Interviewer: The target is a phage tail assembly protein from Desulfovibrio: MKGPKTATIKLDYPVQLADRELTEVTMHRPSMGEIIDNPVRDALDMAGELKLYAALCELPEEDLRRLDSEDYARVQQQYLTFRGVTPDKRNTASGVAAE

The starting nanobody, numbered sequentially along its chain, is: QWQLVESGGGLVQAGGSLRLSCTASGRTLSKHVNGWYRQTAGNEREWVAYIYPFGATDYADSVKGRFTISRDNAKNTVYLQMNSLKPEDTAVYYCAARGSPIEGGIFVPEDASWGQGTPVTVSS

Predicted structure:
């Protein structure tokens, strides 16, 4: 059985870090340990979410805090994809993603 | 800061349907996580449904298959279509959205923004 253990999100708006330019973010599939250690109370919990994504992307929270909001949303979408949370096909994507 | 205005609540018989609307001003809803919560007297607000920037949705188990969250980007409005309503769905329904950092700046987590609430009563 095989599926991707990581996914790479190319940034539309690269971030200049102190020692390099961040042009992409690579997220690995979450382990239960990572989820337990980085709890997110609900989908409105930005601080918990940021901590979890930092762990999954193997980046400091500060680096993720520098992302453009659309690039952050792409990172969030990748996490949701790993968790199996996807749009209903009948709802189409045009409503930000659904019609 | 931005404002969220709910509408569409009211009295409905069990088995009926309502569609709640939440229109935002000041910011674009589609770049943020939006959701619906509900609250009964003496209890904390509870989560009902979320919609994410790229269209993923999630629902509380108690409403799956009956409620649908959607968004109309042109109207900057998020909806909750509530079908097959039950008396236990009686609550004040609140639209919520979490803020987004300044584009191109340092992202600082913010508290969610909430609407004023719209009451829904489901009679048996």
């Amino acid at each position: 059985m095989k599926g991707p253990k990581t996914a790479t999100i190319k940034l539309d708006y690269p971030v200049q870090l102190a020692d390099r330019e961040l042009t992409e973010v690579t997220m690995h599939r979450p382990s239960m340990g990572e989820i337990i250690d980085n709890p997110v109370r609900d989908a409105l919990d930005m601080a918990g979410e940021l901590k979890l994504y930092a762990a999954l992307c193997e980046l400091p929270e500060e680096d993720l805090r520098r992302l453009d909001s659309e690039d952050y949303a792409r990172v969030q979408q990748q996490y949701l994809t790993f968790r199996g949370v996807t749009p209903d096909k009948r709802n189409t994507a045009s409503g930000v993603a659904a019609e | 800061q931005w404002q969220l205005v709910e509408s569409g609540g009211g009295l409905v018989q069990a088995g009926g349907s309502l569609r709640l609307s939440c229109t935002a001003s000041g910011r674009t809803l589609s770049k943020h996580v939006n959701g619906w919560y509900r609250q009964t007297a003496g209890n904390e607000r509870e989560w009902v449904a979320y919609i994410y920037p790229f269209g993923a949705t999630d629902y509380a188990d108690s409403v799956k298959g009956r409620f649908t969250i959607s968004r109309d980007n042109a109207k900057n409005t998020v909806y909750l279509q509530m079908n097959s309503l039950k008396p236990e769905d009686t609550a004040v329904y609140y639209c919520a959205a979490r803020g987004s950092p300044i584009e191109g700046g340092i992202f600082v987590p913010e508290d969610a923004s909430w609407g004023q609430g719209t009451p829904v009563t489901v009679s048996s």

Designer: Every structure and effect I describe is a computed prediction, not a measurement.

Interviewer: Gain, loss or no change from G104A, in the binder's CDR3?

Designer: A large predicted loss. G104 has no lasting contact with the target, yet with alanine the binder can't be placed reliably. The contacts don't explain this, though the loop may need a backbone shape that glycine adopts more easily.

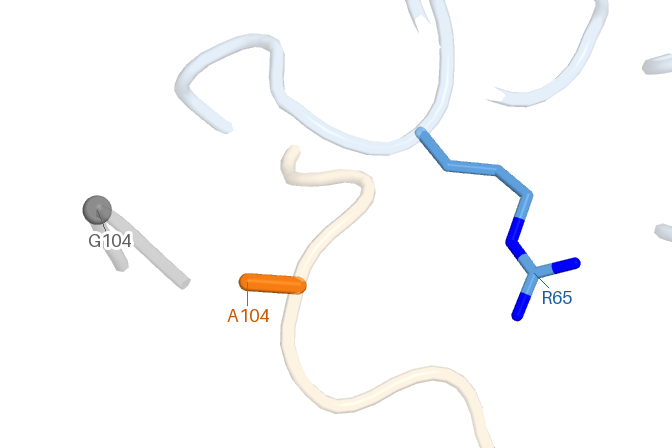
G104A overlaid on the parent's pose near target R65, with the old side chain gray, the new one orange and target residues blue. In every panel, a dashed line is a polar contact in that particular model; some don't hold up in repeat predictions, and the text doesn't count them.

Interviewer: Predict the consequence of E103H, next door, for target engagement.

Designer: Probably much weaker engagement. Binder E103 lies near target D68, so removing its negative charge might seem helpful, but the histidine variant has no dependable binding mode. Perhaps glutamate supports the loop's shape, or histidine fits poorly.

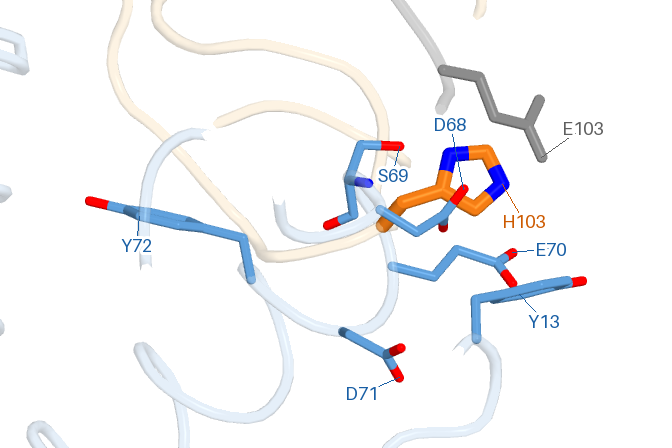
E103H overlaid on the parent's pose, with target Y13 and D68 through Y72.

Interviewer: Quick sanity check on A112V, late in CDR3: gain, loss, or wash?

Designer: A predicted wash. Alanine and valine both rest against target L44, and the extra methyl groups reach no new partner. The parent sequence keeps alanine.

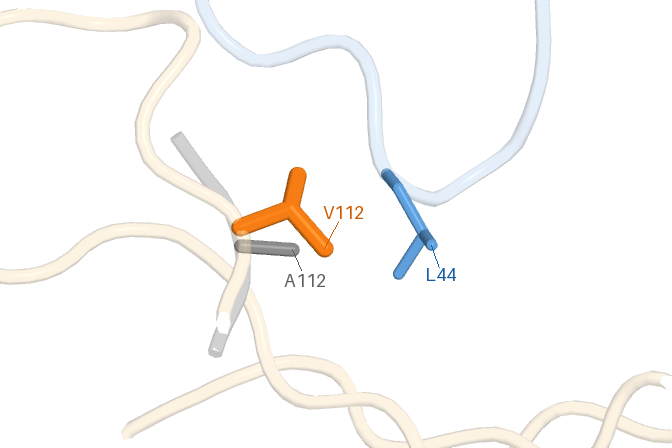
A112V beside target L44.

Interviewer: What happens to binding with Y52Q, in CDR2?

Designer: It likely drops sharply. Binder Y52 lies against target A43, Q76 and L80, whereas the glutamine variant has no trustworthy placement. A flexible polar side chain probably can't replace the ring's broad packing surface.

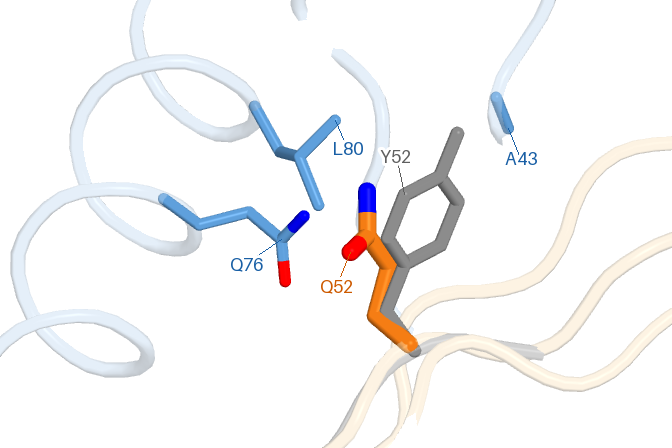
Y52Q overlaid on the parent's pose, with target A43, Q76 and L80.

Interviewer: Is the effect of Y50V, also in CDR2, on affinity positive, negative, or null?

Designer: Negative, as modelled. Binder Y50 covers A43 and L44 in a target loop, and with valine the arrangement of the complex becomes uncertain. Valine is hydrophobic, but may be too short to span those residues.

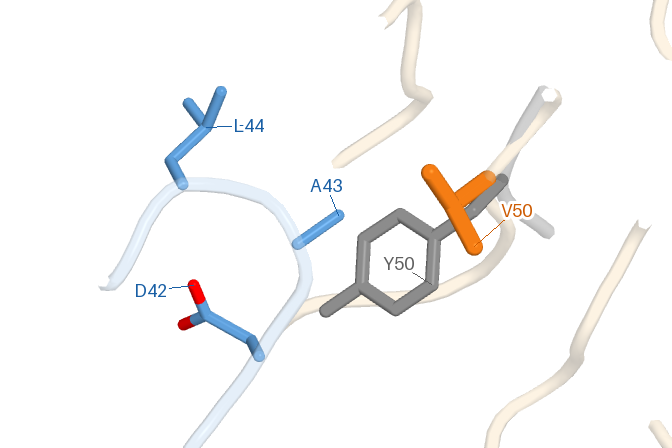
Y50V with target D42, A43 and L44.

Interviewer: Back at binder position 52, gain, loss or no change from Y52P?

Designer: A large computed loss. The tyrosine that meets target A43, Q76 and L80 is gone, and no convincing complex emerges. Proline has little reach and restricts the backbone, which might also distort CDR2.

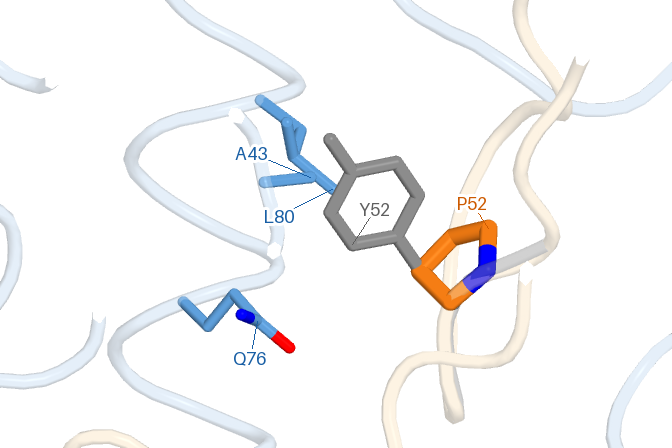
Y52P overlaid on the parent's pose, with target A43, Q76 and L80.

Interviewer: What would you predict for target engagement with Y52V?

Designer: Probably far weaker engagement. Again the binder has no reliable position, so a small hydrophobic side chain doesn't seem sufficient for target A43, Q76 and L80. All three replacements remove the large aromatic ring, which suggests that the ring is what matters.

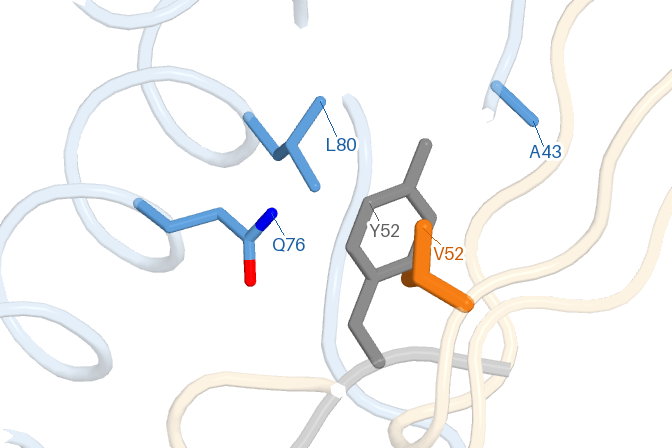
Y52V with target A43, Q76 and L80.

Interviewer: A quick check on F107I, in CDR3: gain, loss, or wash?

Designer: A predicted gain, and this variant becomes the parent sequence. Like phenylalanine, isoleucine contacts target M46, R65 and Y72, and its backbone keeps the hydrogen bonds to R65. Binder P109 now also reaches target L50, so the smaller, branched side chain may let the loop settle more snugly against the target's helices.

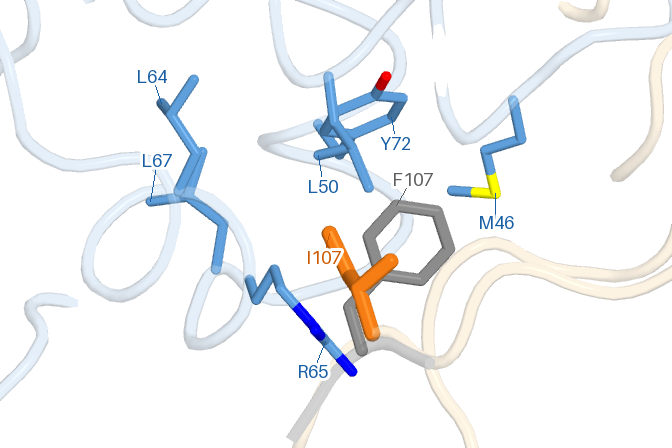
F107I among target M46, L50, L64, R65, L67 and Y72.

Interviewer: What happens to binding when I102F is added in the same loop?

Designer: It likely falls a long way. Binder I102 makes no persistent target contact, but phenylalanine leaves the binding mode unresolved. No lost contact accounts for that, although the rigid ring could crowd CDR3.

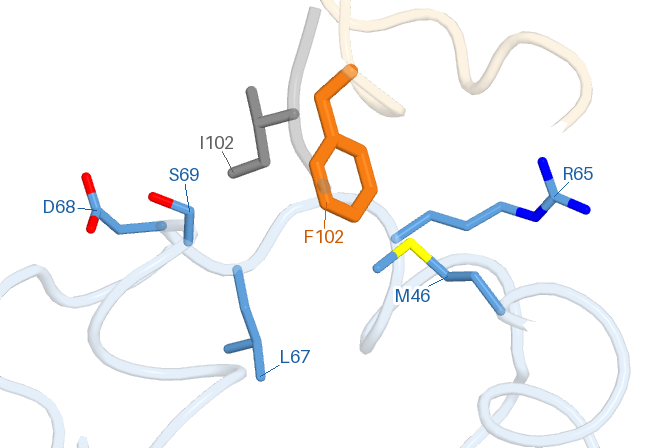
I102F with target M46, R65, L67, D68 and S69.

Interviewer: Staying in CDR3, is V108L positive, negative, or null for affinity?

Designer: Strongly negative in the prediction. Binder V108 only grazes target R65, and leucine finds no stable partner. The binder also shifts, and its I107 stops packing against R65. I infer that valine helps position its neighbour, perhaps because a side chain branched close to the backbone favors an extended shape.

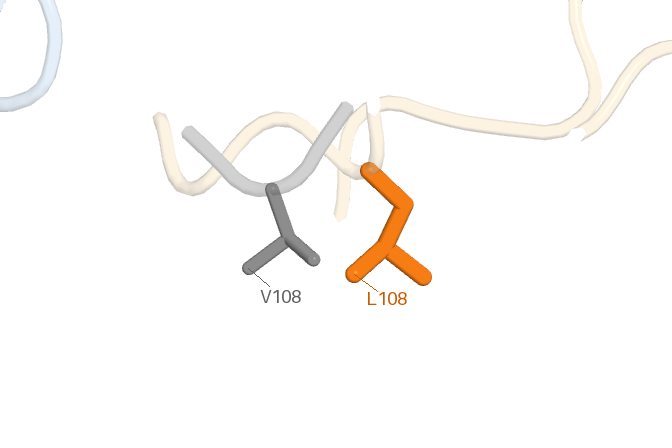
V108L, with the parent binder overlaid on the variant's pose.

Interviewer: Gain, loss or no change from F54L, in CDR2?

Designer: A modelled gain, so it joins F107I in the parent sequence. Just before this mutation, binder F54 touches target A73 and R74. Leucine keeps both and adds Q77, and may follow the helix surface better than a flat ring. Phenylalanine also reaches Q77 in the starting design, though, so that contact may not be the whole explanation.

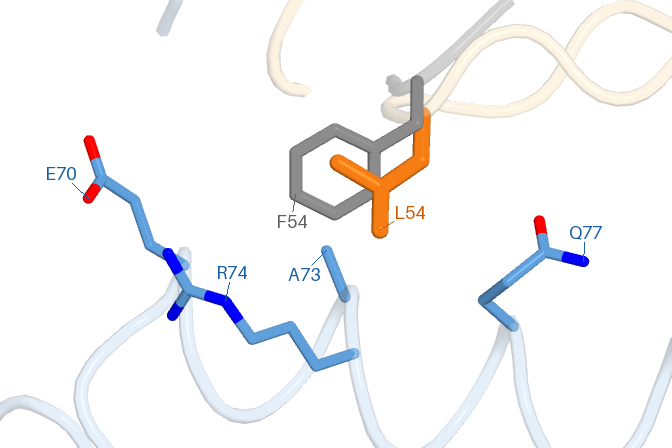
F54L with target E70, A73, R74 and Q77.

Interviewer: Predict how A112I, in CDR3, affects target engagement.

Designer: Probably weaker engagement. Isoleucine touches target L44 as alanine does, and binder V33 gains a contact there. However, binder W114 loses L44, binder I106 loses target R66, and binder Y50 loses its hydrogen bond to the backbone of target A43. The added bulk seems to unsettle the surrounding interface.

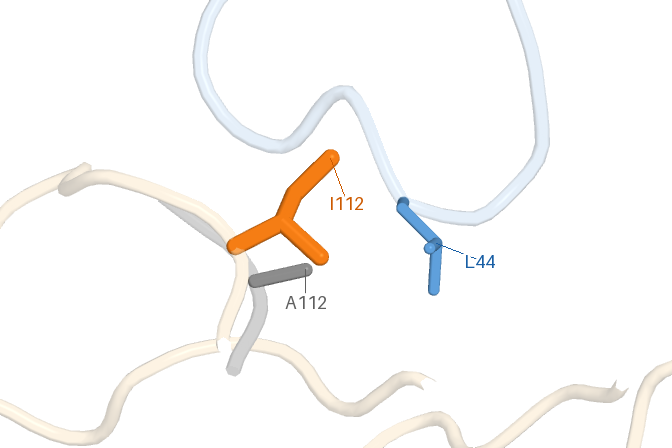
A112I beside target L44.

Interviewer: And A112P: gain, loss, or wash?

Designer: A wash, by prediction, so alanine stays. Proline preserves the contact with target L44. Taken with valine and isoleucine, this suggests room for a compact nonpolar residue, with no reward for extra size.

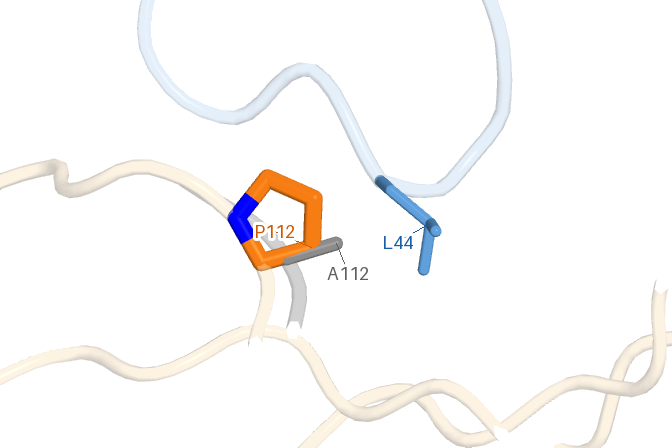
A112P beside target L44.

Interviewer: What happens to binding in the CDR2 variant D58E?

Designer: It likely goes up, and the mutation enters the parent sequence. Binder D58 touches target V85, while glutamate keeps that contact and forms a salt bridge with target R83. The charge is the same, so the additional methylene probably supplies the reach needed to meet the arginine.

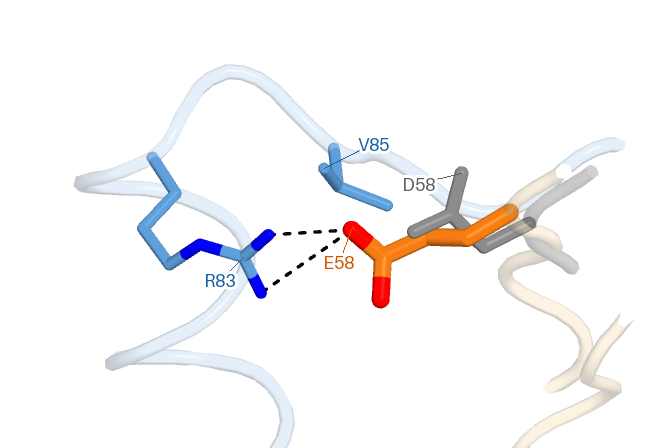
D58E with target R83 and V85.

Interviewer: With binder E58 in place, is the effect of A112P on affinity positive, negative, or null?

Designer: Essentially null, as computed. Either residue still sits against target L44, and the new salt bridge doesn't appear to alter this position's preferences. The parent sequence retains alanine.

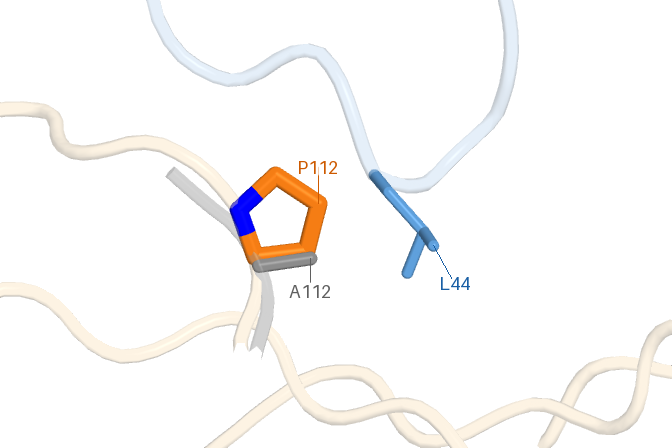
A112P in the D58E background, beside target L44.

Interviewer: Gain, loss or no change from P101T, in CDR3?

Designer: A large predicted loss. Neither proline nor threonine consistently touches the target, but the binder moves, and its I107 loses both packing and a backbone hydrogen bond with target R65. Proline's rigidity may hold the loop in the shape those contacts require.

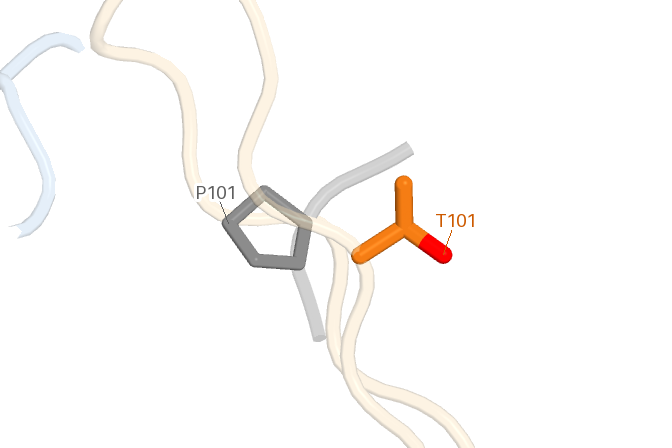
A close-up of P101T in the binder.

Interviewer: Which design ranks highest overall?

Designer: The F54L/D58E/F107I variant, with a confidently modelled interface and predicted binding far better than the start's: QWQLVESGGGLVQAGGSLRLSCTASGRTLSKHVNGWYRQTAGNEREWVAYIYPLGATEYADSVKGRFTISRDNAKNTVYLQMNSLKPEDTAVYYCAARGSPIEGGIIVPEDASWGQGTPVTVSS

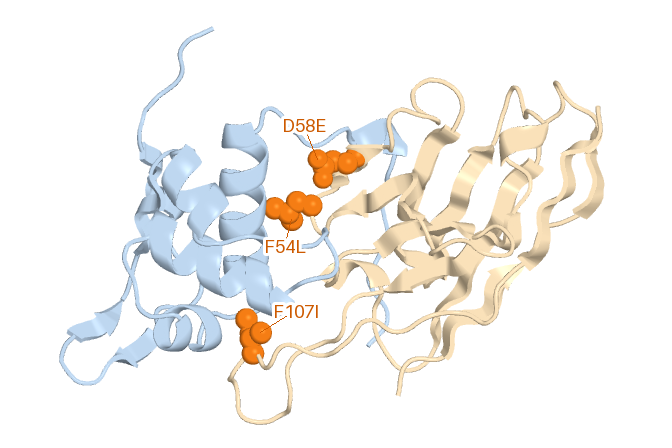
The whole final complex, with the target pale blue, the binder pale orange and the F54L/D58E/F107I side chains as orange spheres.

Interviewer: What does this target want from a binder?

Designer: The predictions favor aromatic and nonpolar cover around target A43 and L44, supplied by binder V33, Y37, Y50, Y52 and W114, with a compact residue at 112. Polar contacts accompany it: binder Y37 hydrogen-bonds to target D42, and binder R98 bonds to the backbone of target A43 and pairs with target E49.

In CDR2, they favor tyrosine at 52, which also meets target Q76 and L80, leucine at 54 against target A73, R74 and Q77, and glutamate at 58 to reach target R83. In CDR3, they favor isoleucine at 107 against target M46, R65 and Y72, with its backbone bonded to R65, while binder P109 covers target M46, A47 and L50.

They disfavor replacing the binder's Y50 or Y52 with smaller nonaromatic residues, or enlarging position 112 to isoleucine. They also favor keeping binder P101, I102, E103, G104 and V108. These residues touch the target little, yet each mutation tried there brings a large predicted loss, probably because they shape the loop that makes the contacts.